The chemical problem at this site was how to cover hydrophobic side chains that lay among charged and polar ones. The target, a DUF4160 domain-containing protein from Bacteroidota, presented a helical face rich in alanine and threonine, beside loops that mixed methionine and leucine with acidic and basic residues. The binder was a nanobody, numbered here sequentially along its chain. All structures and outcomes below came from computational prediction, and none was measured in an experiment.

Target sequence: MPKLAIYKTLVFFLYAYDLSERMHVHVSNTKSRKGKSAKIWLDTLEVFEQGSLTSKEINTEVKLLEKYGPQIAKRITEFATEGKINVLHLS

Starting nanobody: EVQLVESGGGLVQAGGSLRLSCVASGITISDNFTAWYRQPPGNERDWVATIFGEIPAYADSVKGRFTVSRDNAKNTLYLQMNSLEPEDTATYYCWDLSYFIWGQGTLVTVSS

Predicted starting complex, target first:
Amino acid sequence: MPKLAIYKTLVFFLYAYDLSERMHVHVSNTKSRKGKSAKIWLDTLEVFEQGSLTSKEINTEVKLLEKYGPQIAKRITEFATEGKINVLHLS
Amino acid sequence: EVQLVESGGGLVQAGGSLRLSCVASGITISDNFTAWYRQPPGNERDWVATIFGEIPAYADSVKGRFTVSRDNAKNTLYLQMNSLEPEDTATYYCWDLSYFIWGQGTLVTVSS
């Protein structure tokens, strides 16, 4: 599972099969026990699966996508074309 | 300047066909994730089709009727719309993942 970006314990990632669907990103919190990832549409920034993330974590994820969206998108393109990603560490 | 410009919209009778174009400038779309969306009057913007490399994906409502394609030499994304129905009436937009930008839209009206 390739990671795209990390902000504290929040991890943005995707699977190769996601590239054949409406573009979205998975987000997880490494502190969550047995947590399921959230899923966010990259075109609208709408959350369509919340998983185990809290509303507060979801709001943080959306704000990060608003701010760093193009940089995260670049990692998606690199994964899709080169098969490797240099993970983006967000501040 | 990065810009996406849609064209090719218009009035068409039900059952007809129409081809939309989205010309990109300031970016190269050949290896990017690009997509078509539409906004029916009074409704929210809906995903229609996406193309990445050679791999297309479609919303269920348009499968078999619409075809997305790309001409890399012209830096242009296309949407071929066949068997048009009145519910396809909408403003159609293109979107680019790498730059998080939208085009300005082109209106398609399908009459009975």
């Amino acid at each position: 599972m390739p990671k795209l970006a990390i902000y504290k314990t929040l991890v943005f990632f995707l699977y190769a099969y996601d590239l054949s669907e409406r573009m979205h990103v998975h987000v997880s919190n490494t502190k969550s026990r047995k947590g399921k990832s959230a899923k966010i549409w990259l075109d609208t920034l709408e959350v369509f699966e919340q998983g185990s993330l809290t509303s507060k974590e979801i709001n943080t994820e959306v704000k990060l996508l608003e701010k760093y969206g193009p940089q995260i998108a670049k990692r998606i393109t690199e994964f899709a074309t080169e098969g490797k990603i240099n993970v983006l560490h967000l501040s | 300047e990065v810009q996406l410009v849609e064209s090719g919209g218009g009035l068409v009778q039900a059952g007809g066909s129409l081809r939309l174009s989205c010309v990109a400038s300031g970016i190269t779309i050949s290896d990017n994730f690009t997509a078509w969306y539409r906004q029916p009057p009074g409704n929210e913007r809906d995903w229609v089709a996406t193309i990445f490399g050679e791999i297309p994906a479609y919303a269920d409502s348009v499968k078999g009727r619409f075809t997305v394609s790309r001409d890399n030499a012209k830096n242009t994304l296309y949407l071929q719309m066949n068997s048009l129905e009145p519910e396809d009436t909408a403003t159609y937009y293109c979107w680019d993942l790498s730059y998080f930008i939208w085009g300005q839209g082109t209106l398609v009206t399908v009459s009975s």

In the starting model, the nanobody's CDR3 lay across the target's Leu42 and the helix around Ala73, while CDR1 and CDR2 reached toward Leu19, Ser20, Met23 and Ala80. From the framework, Tyr37 hydrogen-bonded to target Asp43 and Trp47 rested against target Arg22. Each new design was built on the best so far, the working design, and compared with it.

The first design combined I55T in CDR2 with F100W in CDR3. The nanobody's Ile55 had touched target Ser20, and its Phe100 had covered Leu42, Gly69, Pro70 and Ala73. Predicted binding was on par with that of the working design, which was retained. Thr55 only grazed Ser20, while Trp100 kept the old contacts and added Leu45. There seemed to be room for a larger ring, although the pair brought no net gain.

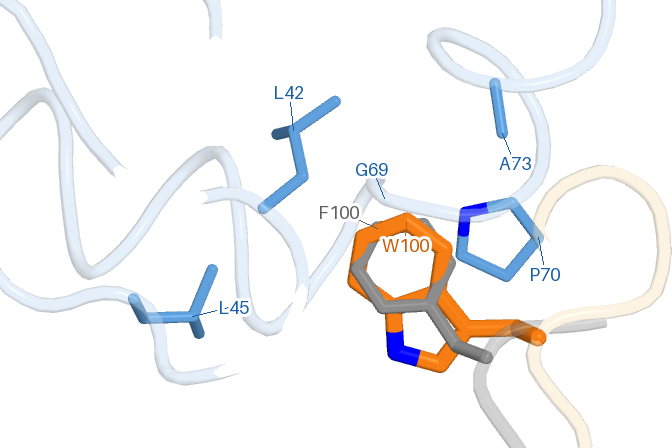
F100W beside target Leu42, Leu45, Gly69, Pro70 and Ala73, with the old side chain gray, the new one orange and target residues blue. Only one of the repeated predictions is pictured each time, with dashes for its possible hydrogen bonds; the discussion ignores those that don't recur across predictions.

Next came F33A in CDR1 with S98Y in CDR3. Phe33 had lain against target Leu19 and Met23, and Ser98 had skimmed Pro70, Ala73 and Thr77. The modelled complex showed essentially unchanged binding, and neither replacement was kept. Ala33 made no lasting contact, but Tyr98 reached Lys74 and the nanobody's Phe52 picked up Leu19 and Ile76, perhaps compensating for the missing ring.

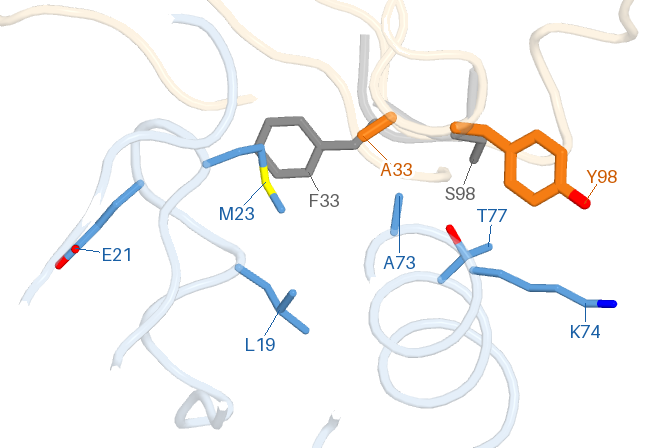
S98Y and F33A, with target Leu19, Met23, Ala73, Lys74 and Thr77.

S98Q alone lengthened that same lightly engaged serine. With it installed, the nanobody was expected to be an equivalent binder, so serine stayed. Gln98 merely brushed target Pro70 and Ala73, and its amide apparently found no partner in this setting.

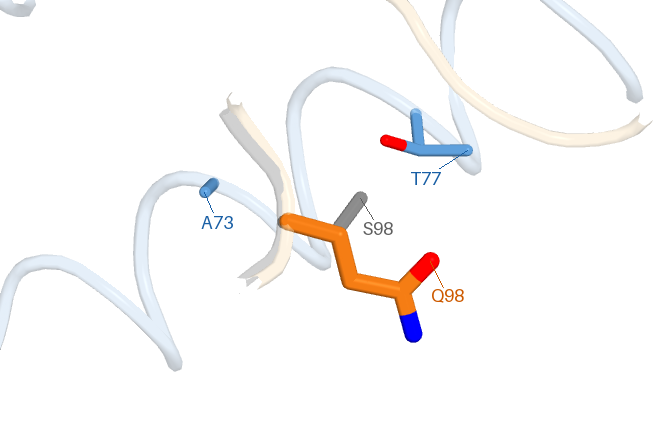
S98Q near target Ala73 and Thr77.

G53A added a methyl group to a CDR2 residue with no steady hold on the target. Judged against the working design, it conferred no real change in predicted binding and was set aside. Ala53 was likewise out of reach of the target.

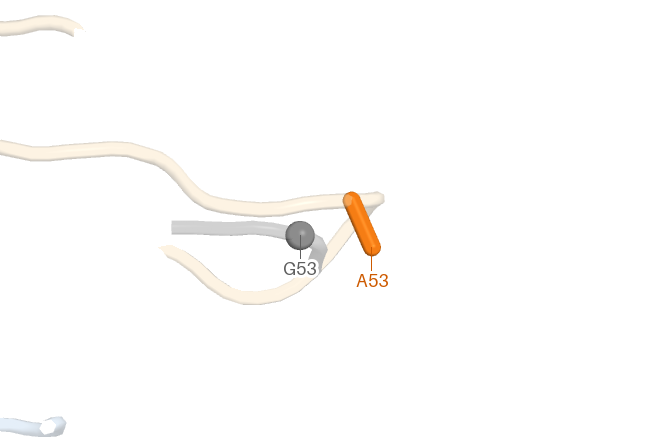
G53A, with no target residue near enough to draw.

One design joined F33W, F52L, L97V and S98D. Besides the contacts of Phe33 and Ser98, this involved Phe52 on target Ala80, and CDR3's Leu97, which sat among Met23, Leu42, Ala73 and Ile76. Computed binding was worse than that of the working design, and the set was dropped. The nanobody could not be placed reliably. Shrinking two hydrophobic contacts while enlarging a third may have spoiled the fit, but no single replacement could be blamed.

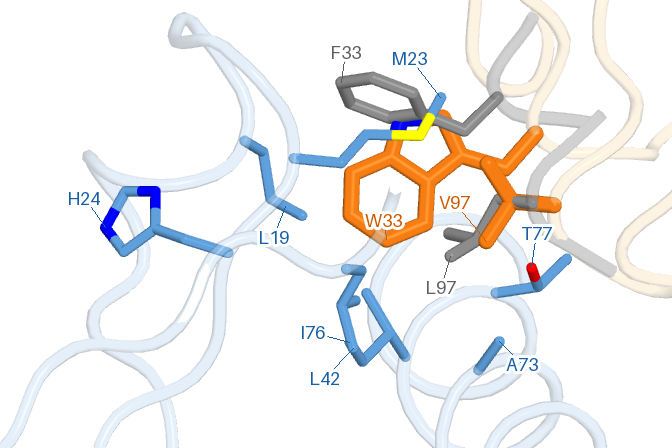
F33W and L97V, with target Leu19, Met23, Leu42, Ala73 and Ile76.

Another combined F33A, L97D, S98I and F100A, changing the lightly engaged serine and the three side chains that covered the target from Leu19 and Met23 across to Leu42 and Pro70. The complex showed severely impaired binding in the prediction, and the design was discarded. Again no dependable pose emerged. Removing two rings and putting a carboxylate among nonpolar residues plausibly dismantled the hydrophobic core of the interface.

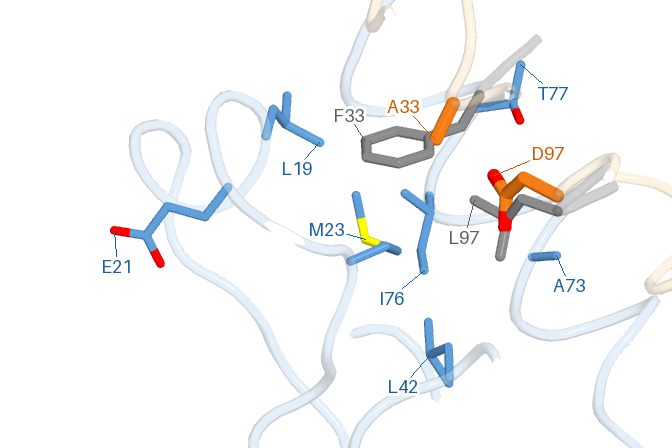
L97D and F33A laid onto the earlier design's pose, with target Leu19, Met23, Leu42, Ala73 and Ile76.

L97Y by itself exchanged the leucine amid target Met23, Leu42, Ala73 and Ile76 for an aromatic residue. The nanobody was predicted to be a superior binder, and this became the working design. Tyr97 lay against Leu42, Asp43 and Ala73, while the nanobody's Phe33 moved from Leu19 to Ala73 and its Phe52 took up Leu19. A broad, flat ring probably filled the space between loop and helix better than a branched chain.

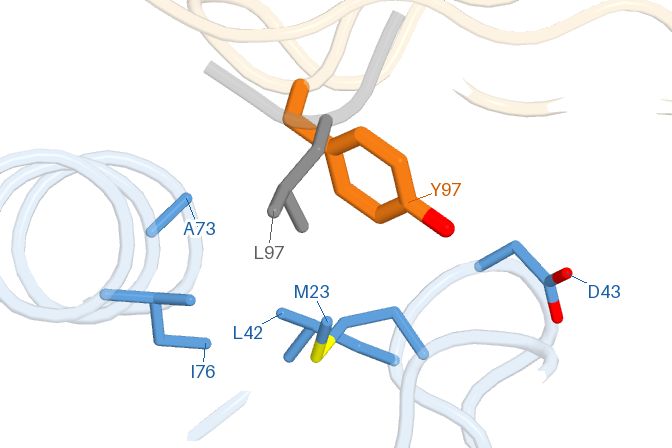
L97Y among target Met23, Leu42, Asp43, Ala73 and Ile76.

G53Y and S98T then altered two residues that only brushed the target, at Thr81 and Pro70 respectively. Together they conferred diminished binding in the model and were not kept. Tyr53 did settle against Thr81, and Thr98 remained marginal, so the contacts did not explain the decline.

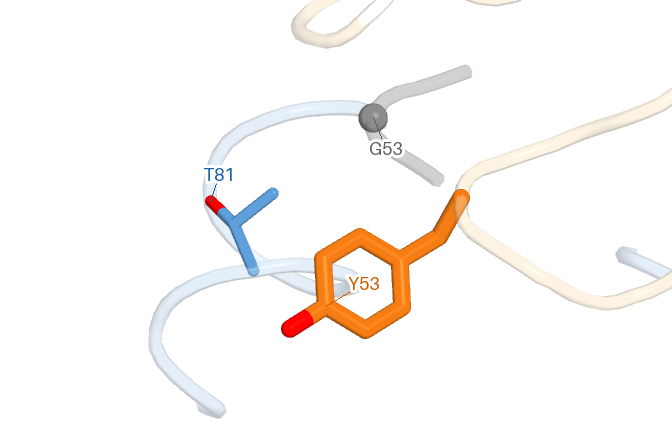
G53Y beside target Thr81.

Y97Q put a flexible amide in place of the ring lying on target Leu42, Asp43 and Ala73. Predicted binding fell below that of the working design, so tyrosine stayed. The pose shifted, and Gln97 touched Met23 and Ala73 without engaging Leu42 or Asp43. This suggested that the ring had helped hold the nanobody against that loop.

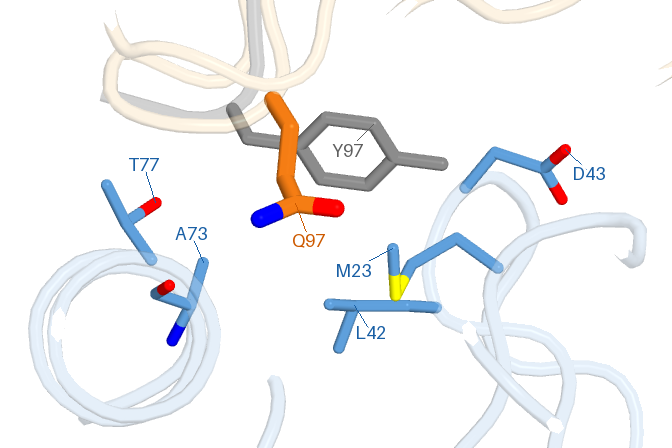
Y97Q with target Met23, Leu42, Asp43, Ala73 and Thr77.

Y97R and Y99P changed the same ring together with a CDR3 tyrosine that just reached target Pro70. Modelled binding was greatly impaired, and both were rejected. No trustworthy arrangement of the complex was found. Arginine may have been costly to bury beside Leu42, even with Asp43 nearby, and proline may have distorted CDR3, but the two effects could not be separated.

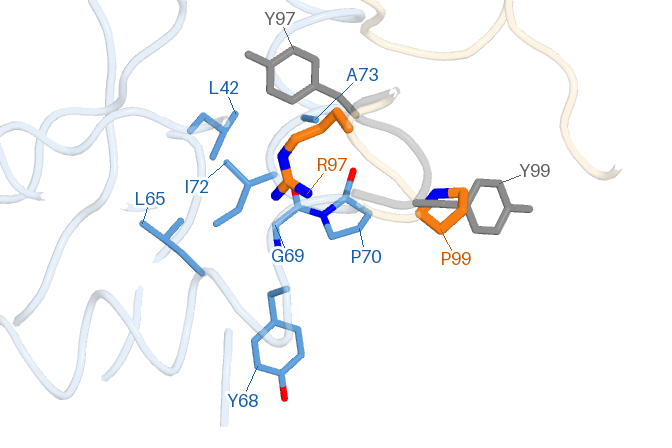
Y97R and Y99P laid onto the earlier design's pose, with target Leu42, Gly69, Pro70 and Ala73.

F33Y added a hydroxyl to the CDR1 ring, which by then touched target Met23, Ala73 and Ile76. The result was expected to be an inferior binder, and phenylalanine was retained. Tyr33 hydrogen-bonded to the backbone of Leu19 and kept Met23 and Ile76, but no longer lay against Ala73. The new bond perhaps did not repay the cost of desolvating the hydroxyl and repositioning the ring.

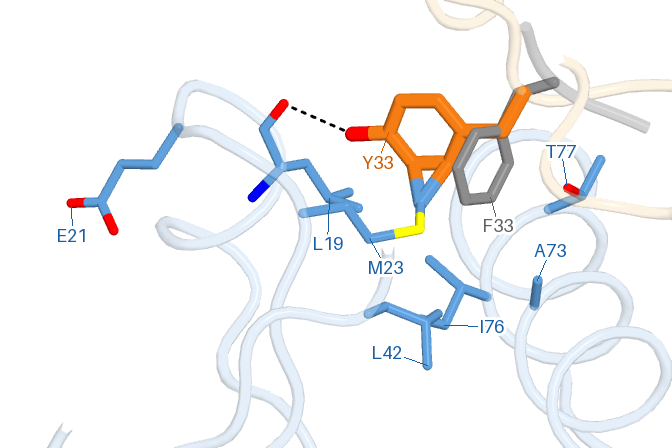
F33Y with target Leu19, Met23, Ala73 and Ile76.

P56T replaced a CDR2 proline that had no persistent target contact. It conferred improved binding in the prediction and entered the working design. Thr56 also stayed clear of the target, but the nanobody's Ile55 gained Leu19, its Phe52 traded Leu19 for Thr77, and its Phe33 traded Ala73 for Ala80. The benefit was presumably indirect, with the loop settling differently once the proline constraint was released.

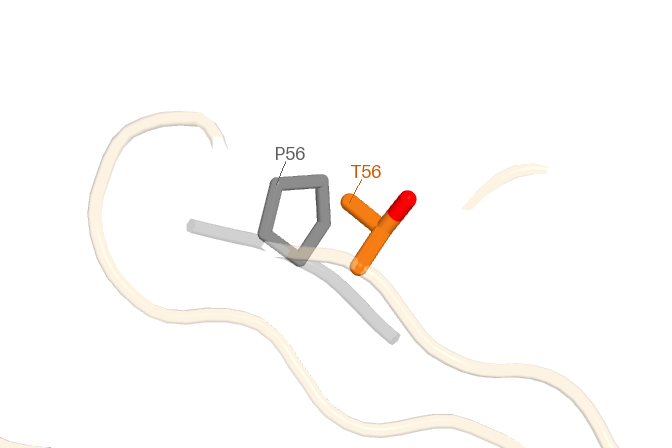
P56T, with no target residue within drawing distance.

Y99N removed the CDR3 ring that grazed target Pro70. Computed binding matched that of the working design, which stood. Asn99 grazed Pro70 too, suggesting that the ring had contributed little.

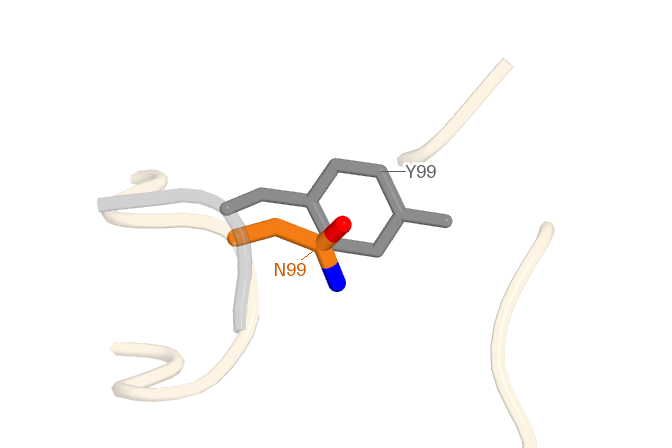
Y99N, with no target residue close enough to show.

E54S removed a negative charge from a CDR2 position without stable target contacts. The complex showed about the same predicted binding, and glutamate stayed. Ser54 made no contact either, as would be expected of a position facing solvent.

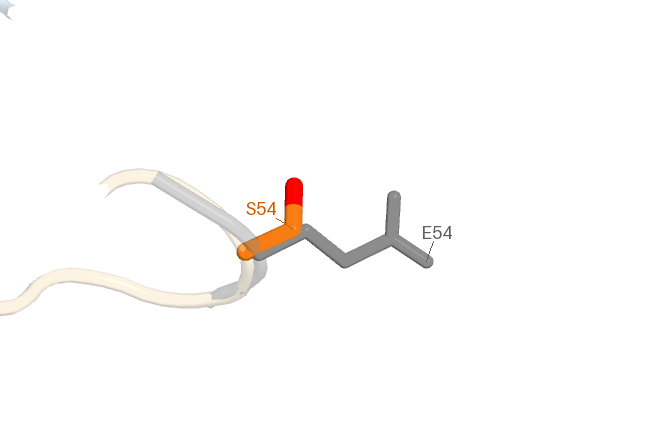
E54S, with no target residue drawn nearby.

N32H in CDR1 came with F52V in CDR2. Asn32 had lightly touched target Thr77, and Phe52 had rested on Thr77 and Ala80. With both installed, the nanobody was predicted to be a better binder, and both were carried forward. His32 had no steady contact, whereas Val52 kept both of the ring's partners, and the nanobody's Phe33 returned from Thr77 and Ala80 to Ala73. A compact side chain may have suited this stretch of helix, though neither replacement was tested alone.

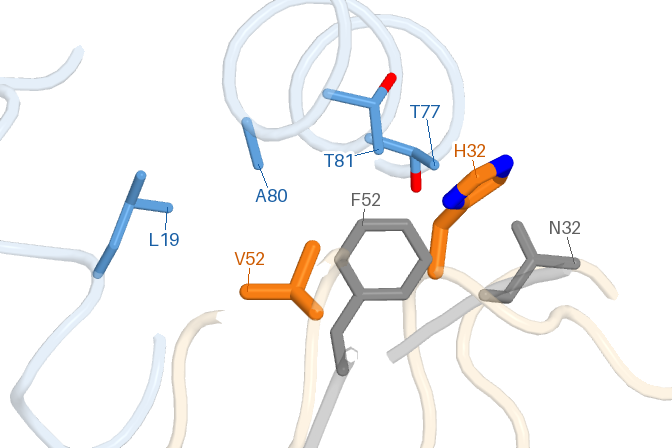
F52V and N32H, with target Leu19, Thr77, Ala80 and Thr81.

The next design carried F33Y, I55M, S98G and F100V. Phe33 had contacted target Met23, Ala73 and Ile76, Ile55 had met Leu19, Ser98 had brushed Pro70, and Phe100 had spanned Leu42, Gly69 and Pro70. The set conferred greatly diminished binding in the model and was dropped. Met55 kept Leu19 and Gly98 remained peripheral, but Tyr33 lacked the Ala73 contact and Val100 retained only Pro70. F33Y had already been unfavorable alone, and the lost coverage at position 100 probably added to the cost.

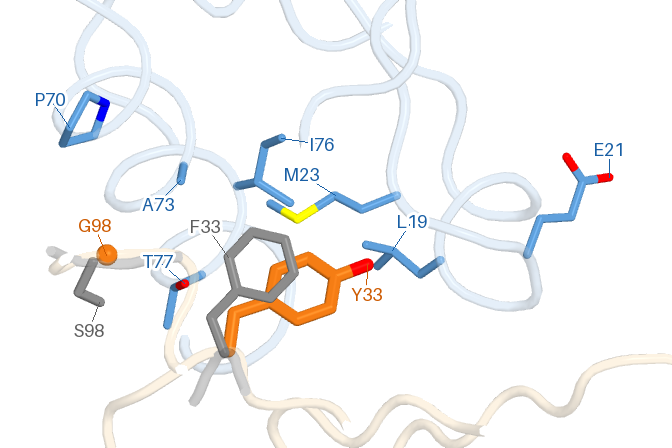
F33Y and S98G, with target Leu19, Met23, Pro70, Ala73 and Ile76.

F33A, A57S, Y97F and S98Q were then made together. Phe33 and Ser98 had the contacts just described, CDR2's Ala57 lay on target Ser20, and Tyr97 touched Met23, Leu42 and Asp43. Predicted binding was better than that of the working design, and all four were adopted. Phe97 preserved the tyrosine's contacts, while Ser57 hydrogen-bonded to the backbone of Glu21. Ala33 kept Met23, which the nanobody's Val52 now also touched. Gln98 lay along Ala73 and Lys74, and both its side chain and the backbone of Ala33 hydrogen-bonded to Thr77.

Removing the ring at 33 may have let the helix approach closely enough for these bonds. F33A and S98Q had each appeared earlier in designs with no predicted gain, so context seemed to matter, and the credit belonged to the group.

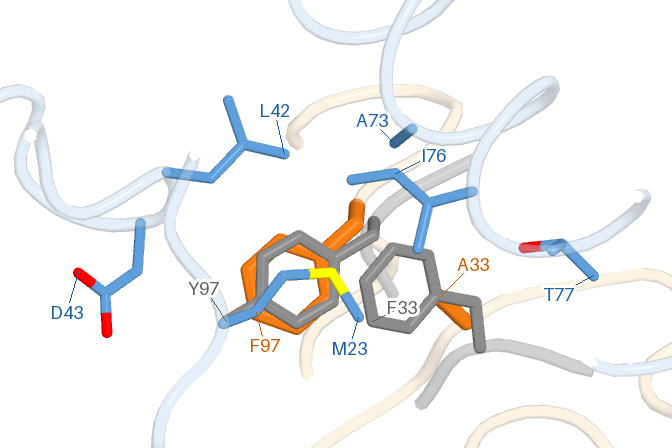
Y97F and F33A, with target Met23, Leu42, Asp43, Ala73 and Thr77.

F97L restored the original leucine where the ring now touched target Met23, Leu42 and Asp43. The modelled complex showed sharply impaired binding, so phenylalanine stayed. Leu97 contacted Leu42 and Ala73, while the nanobody's Ala33 and Val52 both lost Met23 and the backbone bond to Thr77 disappeared. The ring evidently supported contacts well beyond its own.

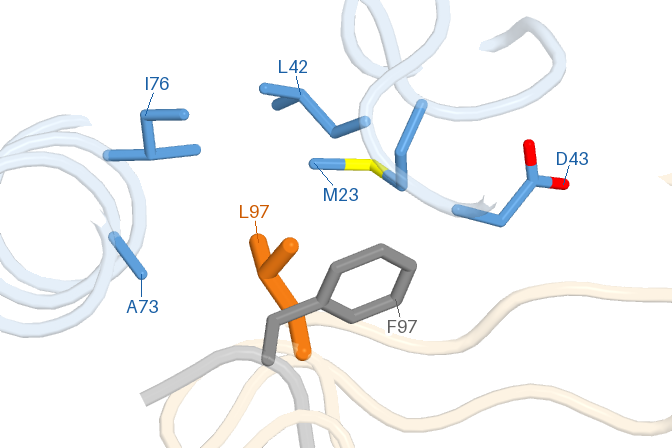
F97L among target Met23, Leu42, Asp43, Ala73 and Ile76.

T50S paired with F97L changed that ring along with a CDR2 threonine that skimmed target Met23. This nanobody was expected to be a far inferior binder and was not kept. Ser50 still skimmed Met23, and Leu97 touched Met23, Leu42 and Ala73, but the hydrogen bonds from Ala33 to Thr77 and from Ser57 to Glu21 were lost. Given its effect alone, F97L was probably enough to account for the drop.

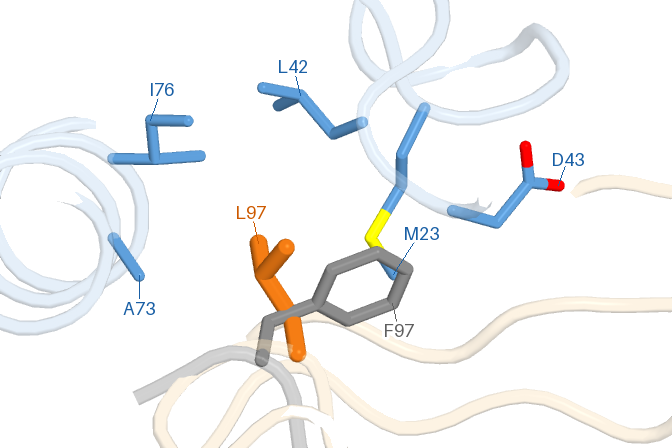
F97L in the design also carrying T50S, with target Met23, Leu42, Asp43, Ala73 and Ile76.

The best design overall therefore carried N32H, F33A, F52V, P56T, A57S, L97F and S98Q relative to the start. Its predicted binding was far better than that of the starting nanobody, and its interface was modelled with confidence.

Best design: EVQLVESGGGLVQAGGSLRLSCVASGITISDHATAWYRQPPGNERDWVATIVGEITSYADSVKGRFTVSRDNAKNTLYLQMNSLEPEDTATYYCWDFQYFIWGQGTLVTVSS

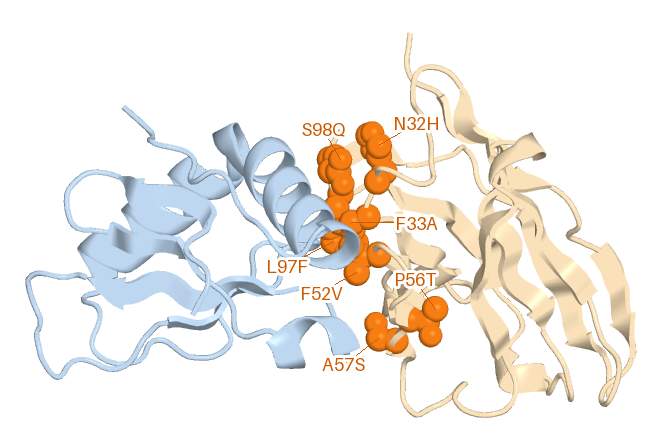
The whole final complex, with the target pale blue, the nanobody pale orange and side chains that differ from the start as orange spheres.

Above all, the predictions favored an aromatic ring at nanobody position 97, against the target's Met23, Leu42 and Asp43. Phenylalanine and tyrosine both served, leucine and glutamine did worse, and designs containing valine, aspartate or arginine there gave no reliable pose. They also favored keeping a ring at 100 over target Gly69 and Pro70, although smaller residues were tried only alongside other replacements.

Around that core, the preferred combination was small residues at 33 and 52 against target Met23 and Thr77, isoleucine at 55 on Leu19, and threonine in place of proline at 56. Hydrogen bonds ran from Gln98 and the Ala33 backbone to target Thr77, and from Ser57 to the backbone of Glu21. The framework's Tyr37 and Trp47, never varied, held target Asp43 and Arg22, while positions 54 and 99 seemed to matter little. The models argued against tyrosine at 33, against giving up the ring at 97, and against assuming that an extra contact or hydrogen bond would by itself improve binding.